The target is a YybH family protein from an unclassified Thioalkalivibrio.

Target sequence: MATFPSPQSAEAAFYEAFQAGDPQGMREVWHDSDECVCIHPGGERLQGTDVILESWDDILPGMRGVVVHRTQVTAIPGDDLVLHVLRENLYVHGERRGVMLATNGYRQVGDSWRMVLHHASPDPEPAPEWPTGGMH

Starting minibinder sequence: MKKFEKEVKILIKKAIKNGKEYKLKEVIEKYKGDPYVHVNFYYYKKEGKKWKLLYNELVSLKNATIEEAKELLEEKLKEFLKKQ

The predicted pose of the binder on its target:
Amino acid sequence: MATFPSPQSAEAAFYEAFQAGDPQGMREVWHDSDECVCIHPGGERLQGTDVILESWDDILPGMRGVVVHRTQVTAIPGDDLVLHVLRENLYVHGERRGVMLATNGYRQVGDSWRMVLHHASPDPEPAPEWPTGGMH
Amino acid sequence: MKKFEKEVKILIKKAIKNGKEYKLKEVIEKYKGDPYVHVNFYYYKKEGKKWKLLYNELVSLKNATIEEAKELLEEKLKEFLKKQ
């Protein structure tokens, strides 16, 4: 089982699993708890890890080949709970296909940070594209 | 709560283009045992006596070193200035 020593490492692993369409990687990032909440863009509020992971099993195959560029990341710090508010710039074949506003929450569980919240919605006023420079 | 060791490097580089002052701040964080190096870039323009944050981004580099992350600064600054 993977161990994430920081909220940033849990978040990197979340987006890696997202981009790779990797259900096992996604399972490792989420905390196993009824406290977990996930709201996909335009979707219902999902609560509890089992329901959330089932939803990712349905979504992940369609995400292979999508690259997420994270911008305007704001961290709201806490002792054992941290929130990140950010924009997800979604690219397919080098073209930006959408921008989502996201709030991600991470809780320290023993020796690892794990995801407890993912809430994403379409960005109504997407910022102009920032050149990526090939450093992803 | 367990203590996690990390290394932090902060680099700041300023530039002038067309009489305007710009600043790029690179914050590099690596936790011990983490396969990622995390790099936050903050892009500023000086307006009066204040630095206005124009944009920021986070890049997580898998299997990279802090020294490799430091090498991003010059390219990112060049790209930033080109758009100004």

All the structures and binding effects described here are predicted by computation, and none has been measured.

What happens when the starting binder takes Y55L/S60W/K76I? It becomes a far poorer predicted binder, and the starting design stays. Originally, binder Y55 rests against target T71 and W130, binder S60 hydrogen-bonds to target R70, and binder K76 only grazes target M135. The variant has no reliable placement on the target. A bulky tryptophan may not fit where a small serine meets R70, but this round cannot separate the substitutions.

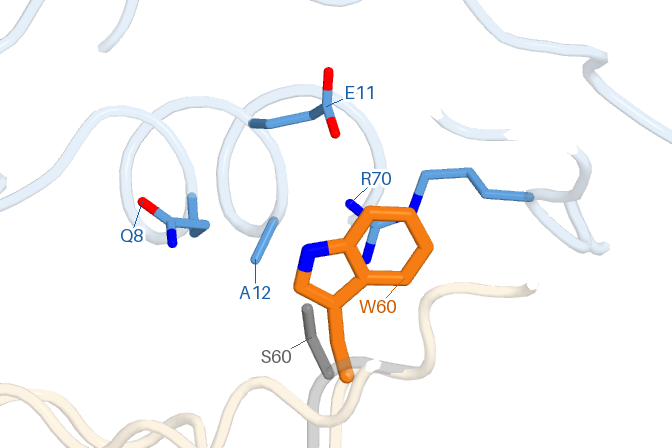
S60W, laid onto the earlier design's pose near target Q8, E11, A12 and R70, with the old side chain gray, the new one orange and target residues blue. The close-ups each come from a single predicted structure, whose polar contacts are dashed; the discussion ignores those that don't recur across predictions.

How does Y36W, in the binder's third strand, fare? It gives a better predicted binder and becomes the best design so far. The tyrosine lies against target A12 and hydrogen-bonds to target E16. Tryptophan gives up that bond and packs against both residues, while binder H38 gains a hydrogen bond to the backbone of target S9. The broader ring probably covers this helical surface more fully, where alanine's small side chain leaves room.

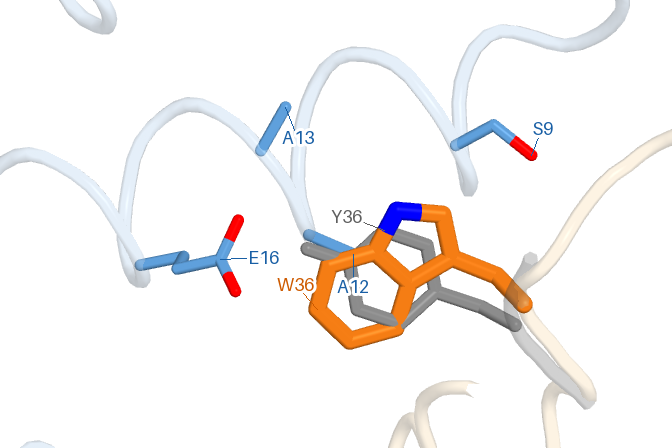
Y36W beside target S9, A12, A13 and E16.

What does F4A/Y31H do, in the binder's opening loop and second strand? Predicted binding is about the same, and the substitutions are not kept. Binder F4 contacts target P5 and D111, whereas alanine only brushes P5, and binder M1 leaves target D79. Histidine at 31 sits against target P5 and S6 just as tyrosine does. This suggests that the F4 ring is dispensable, unless the histidine compensates for its loss.

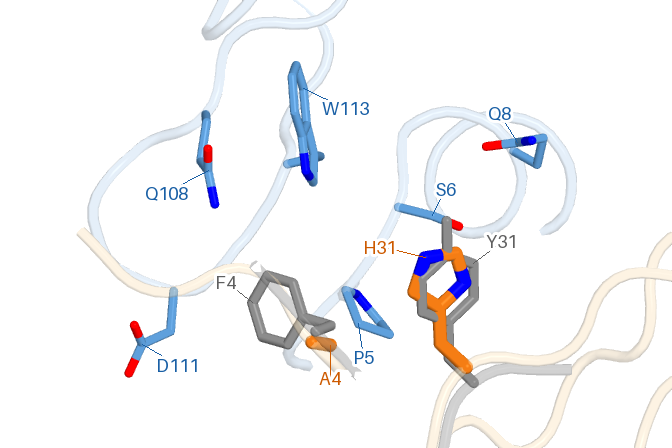
F4A/Y31H with target P5, S6, Q8, Q108, D111 and W113.

Next, what comes of H38L in the third strand? The result is a poorer predicted binder, so histidine stays. Binder H38 packs against target Q8 and S9 and hydrogen-bonds to S9, including its backbone. Leucine retains the packing but has no polar group to offer. Binder E29 also loses its hydrogen bond to target Q8, and a new contact between binder K83 and target W130 does not make up the difference. This polar patch seems to need a hydrogen-bonding partner.

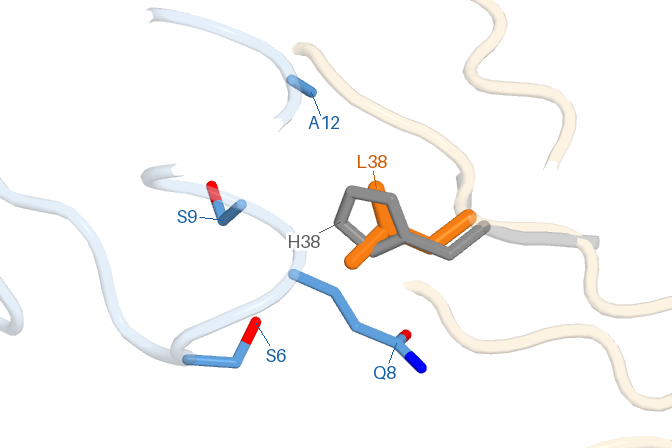
H38L beside target S6, Q8, S9 and A12.

What about F4Y/W36Y? This pair makes a poorer predicted binder and is dropped. Binder residue 4 moves from target P5 and D111 to target W113. Tyrosine at 36 recovers its hydrogen bond to target E16 and packs against S9 and A12, but no longer against E16. Binder K2 loses a hydrogen bond to target Q108, and binder D34 and H38 each lose one to target S9. Undoing Y36W plausibly explains some of the decline, though F4Y may contribute.

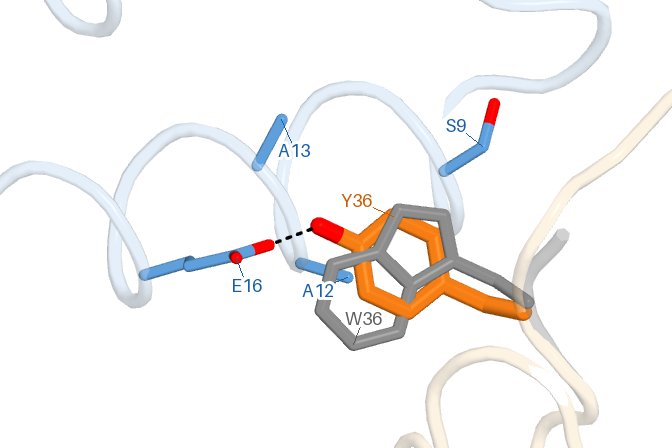
W36Y beside target S9, A12, A13 and E16.

Where does Y31L/D34S, in the second strand and the loop after it, lead? It leads to a far poorer predicted binder and is not kept. Leucine at 31 still meets target P5 and S6. Binder D34, however, packs against P5 and hydrogen-bonds to target S9, and the shorter serine hardly reaches either. Binder E29 loses its bond to target Q8, and binder H38 its packing and backbone bond with S9. The polar network appears to loosen, through either substitution or both.

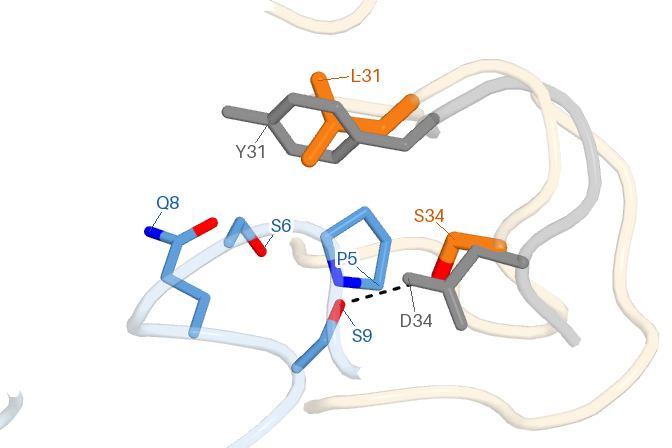
Y31L/D34S with target P5, S6, Q8 and S9.

Suppose the third and fourth strands take H38W/S60E: what follows? The variant is a much poorer predicted binder, and the best design so far stands. No dependable complex emerges to replace the one in which binder H38 bonds to target S9 and binder S60 to target R70. Glutamate might look like a natural partner for arginine, but both new side chains are larger than the old ones, and either could crowd the interface.

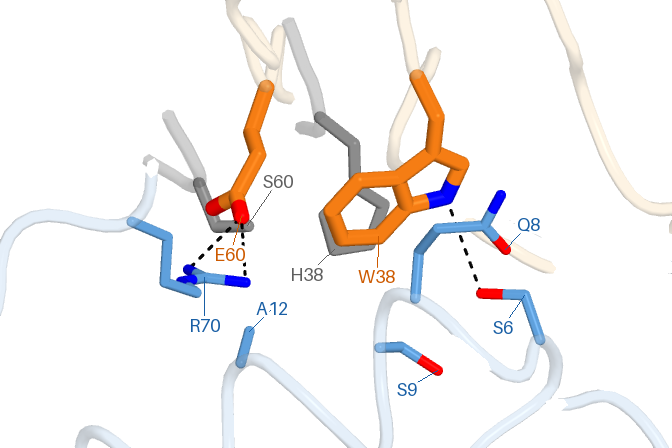
H38W/S60E with target S6, Q8, S9, A12 and R70.

How does the binder respond to D34N/L72D/K76L, in a loop and its helix? A far poorer predicted binder results, again without a trustworthy pose, and it is set aside. Beforehand, binder D34 bonds to target S9, binder K76 bonds to the backbone of target G133, and binder L72 has no consistent target contact. Leucine cannot make the lysine's bond, and a charge in place of L72 might unsettle the binder's own fold. Neither explanation is tested alone.

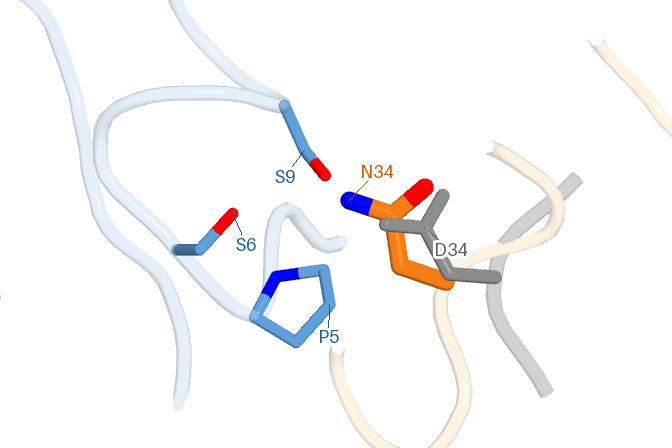
D34N, laid onto the earlier design's pose near target P5, S6 and S9.

What is the effect of Y55L/F80L, in the fourth strand and the helix? The pair yields a better predicted binder and is carried forward. Binder residue 55 still packs against target T71 and W130, and binder residue 80 against W130. Binder L54 now reaches W130 too, although binder H38 loses its bond to the backbone of target S9. Smaller hydrophobic side chains may let the tryptophan settle differently. Evidently Y55L is tolerated here, which shifts suspicion for the first round toward S60W or K76I.

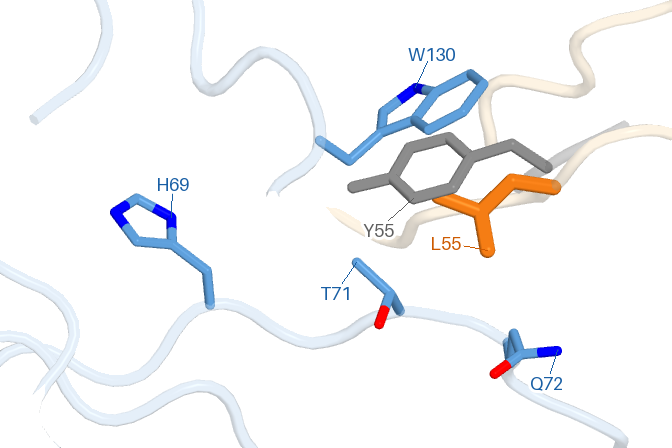
Y55L beside target H69, T71, Q72 and W130.

And if those positions now take L55M/L80F? This is a better predicted binder, and it becomes the best design so far. Binder M55 keeps the contacts with target T71 and W130 and adds target Q72, while the restored F80 packs against W130 as leucine does. Methionine is unbranched and flexible, which may help it fit between the target's strand and the tryptophan. This round alone cannot divide the credit.

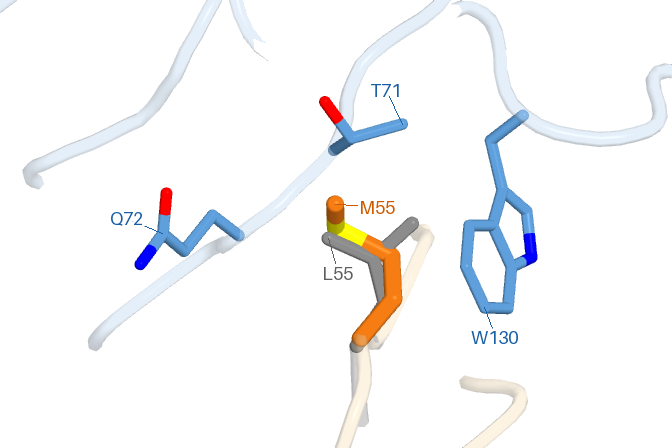
L55M beside target T71, Q72 and W130.

What does M55L do by itself? It produces a poorer predicted binder, so methionine remains. Leucine touches the same target residues, T71, Q72 and W130. Elsewhere, binder K76 gains a bond to the backbone of target G133 as binder E79 stops packing against that glycine. The contacts do not explain the decline, but the comparison isolates a preference for methionine over leucine, perhaps a matter of shape.

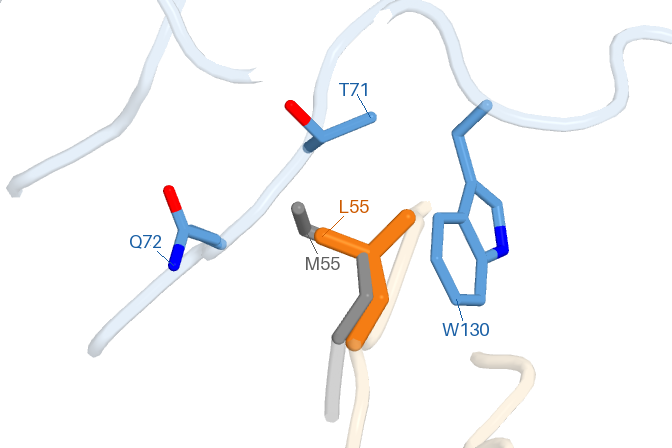
M55L beside target T71, Q72 and W130.

How does E29K/N56Y/E57V, in the second and fourth strands, turn out? It is a far poorer predicted binder and goes no further. In the best design so far, binder E29 hydrogen-bonds to target Q8 and binder E57 to target H69. Binder N56 pairs backbone to backbone with target Q72 and also bonds to the backbone of target V73. The variant finds no convincing pose. Replacing these polar side chains together may undermine the pairing of binder and target strands.

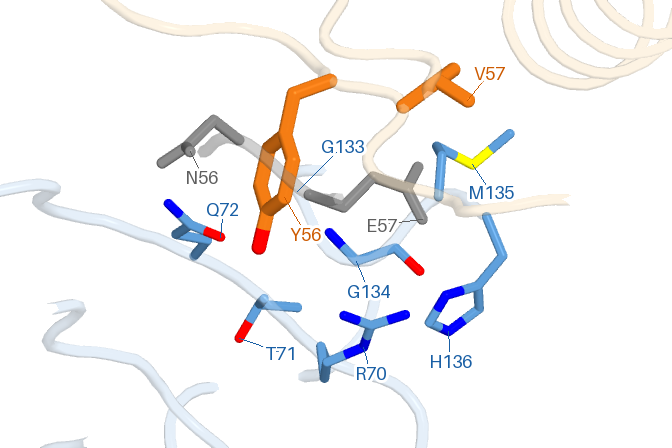
N56Y/E57V with target R70, T71, Q72 and G133 through H136.

What happens with K9E/M55F, in the first and fourth strands? The design becomes a poorer predicted binder, and both substitutions are discarded. Binder residue 9 makes no steady contact with either charge. Phenylalanine at 55 retains target T71, Q72 and W130 and adds P131, which binder Y43 now touches too, while binder E75 leaves target G133. More contact need not mean a better fit: the rigid ring may suit the site less well, or the charge reversal may act indirectly.

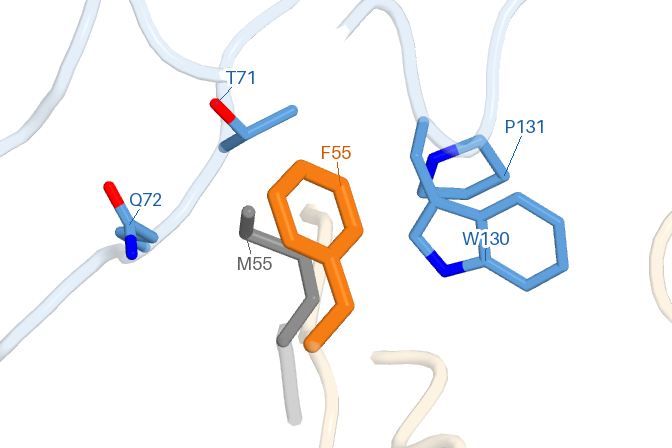
M55F beside target T71, Q72, W130 and P131.

What does the binder's helix make of E75L/K76Y/E79Q? The outcome is a better predicted binder, which takes over as the best design so far. Binder residue 75 moves from target G133 to M135, a suitably hydrophobic partner for leucine. Binder K76 bonds to the backbone of target T132, whereas tyrosine packs against T132, M135 and H136 and hydrogen-bonds to H136.

Glutamine at 79 shifts the glutamate's hydrogen bond from the backbone of target G133 to that of P131, and packs against P131, T132 and M135. Binder E57 gains a bond to T132, binder V59 meets H136, and binder K2 packs against target D111. Together, the less charged side chains appear to give the target's C-terminal tail a broader surface to rest on.

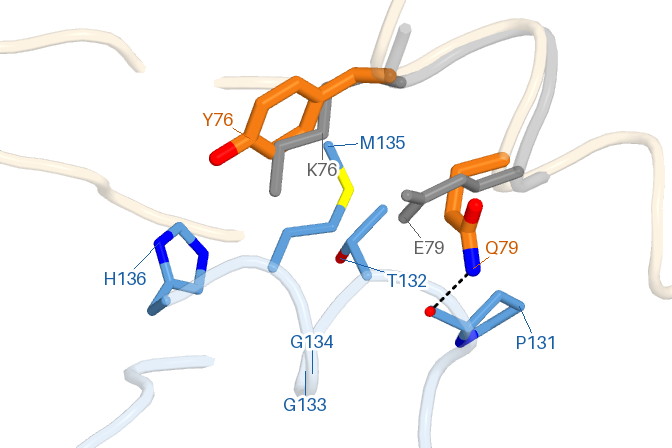
K76Y/E79Q with target P131 through H136.

What follows from F4L/Y76E? A poorer predicted binder comes out, and it is not retained. Glutamate at 76 keeps only target T132, giving up the tyrosine's contacts with M135 and H136. Leucine at 4 keeps target P5 but loses D111, while binder M1 leaves target D80 and binder K2 loses its bond to target Q108 and its packing against D111. Since F4A was tolerated alongside Y31H, the missing tyrosine is the likelier cause, though unproven.

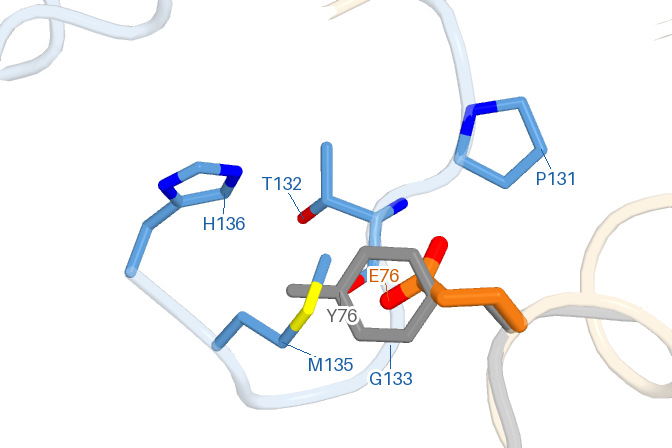
Y76E beside target P131, T132, G133, M135 and H136.

How does H38D/Y76H compare? It is a far poorer predicted binder, leaving the best design so far in place. Histidine at 76 preserves the tyrosine's contacts with target T132, M135 and H136, hydrogen bond included. Aspartate at 38 keeps target Q8 but loses S9 entirely. Binder S60 picks up target A12, and binder M1 leaves target D80. The contacts point toward H38D, though the smaller ring at 76 may also carry a cost.

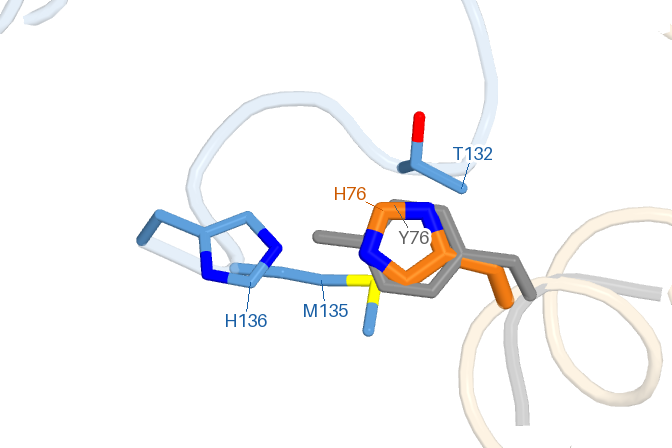
Y76H beside target T132, M135 and H136.

What becomes of the design with F4M/S60G? It turns into a much poorer predicted binder and is passed over. Methionine at 4 holds target P5 but not D111, and glycine at 60 scarcely contacts target R70, to which serine hydrogen-bonds. Binder M1 loses target D80 and Q108, and binder L75 loses target M135. Glycine both removes the hydroxyl and tends to loosen strands, making S60G a plausible, though not isolated, cause.

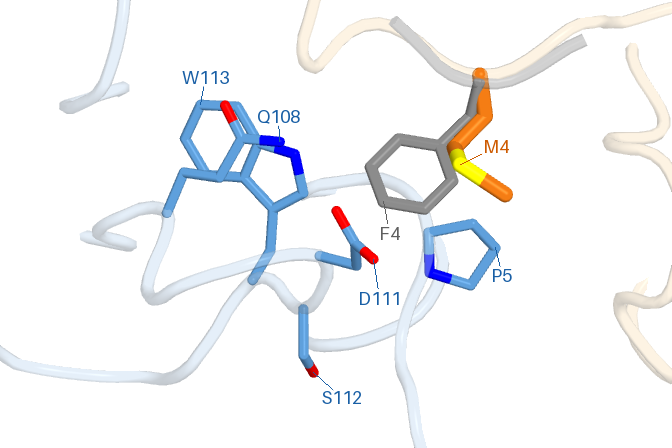
F4M with target P5, Q108, D111, S112 and W113.

What does H38T bring? It makes a poorer predicted binder, so H38 is kept. Threonine still packs against target Q8 but loses the histidine's packing and hydrogen bond with S9. Binder S60 gains target A12, while binder M1 leaves target Q108 and binder L58 stops packing against target R70. Polarity alone seems insufficient, probably because the side chain also needs the reach and shape to bond with S9.

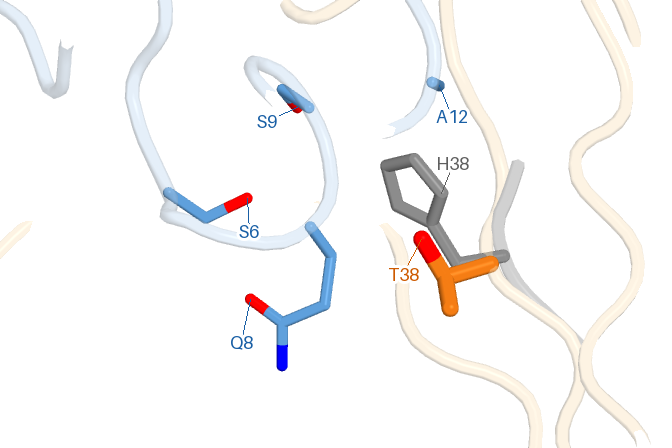
H38T beside target S6, Q8, S9 and A12.

The best design overall carries Y36W/Y55M/E75L/K76Y/E79Q. It is a far better predicted binder than the starting design, with a confidently modelled interface.

Final sequence: MKKFEKEVKILIKKAIKNGKEYKLKEVIEKYKGDPWVHVNFYYYKKEGKKWKLLMNELVSLKNATIEEAKELLELYLKQFLKKQ

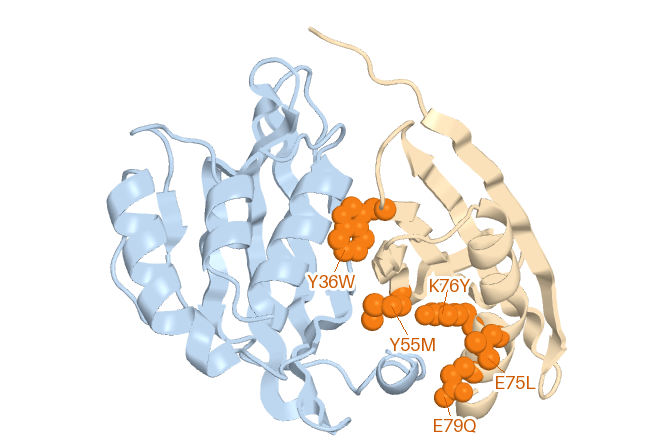
The whole final complex, with the target pale blue, the binder pale orange and side chains that differ from the start as orange spheres.

So what does this target want from a binder? Against its first helix, the predictions favor tryptophan at binder position 36 to cover target A12 and E16, and histidine at 38 to bond with target S9, each supported by single substitutions. Around them, binder E29 and D34 bond to target Q8 and S9, a ring at 31 meets target P5 and S6, and binder K62 forms a salt bridge with target E16. Position 4 appears less demanding.

Along the target's strand, the favored design pairs the backbones of binder N56 and L58 with target Q72 and R70, with binder E57 bonding to H69 and a small, polar S60 to R70. Target W130 is met by hydrophobic side chains at binder positions 43, 55 and 80, with methionine preferred to leucine at 55. For the target's tail, the predictions favor binder L75, Y76 and Q79 as a set.

They argue against replacing binder H38 and, on evidence from combined substitutions only, against changing S60, stripping the polar side chains around target Q8, S9 and the paired strand, or placing an acidic residue at binder position 76.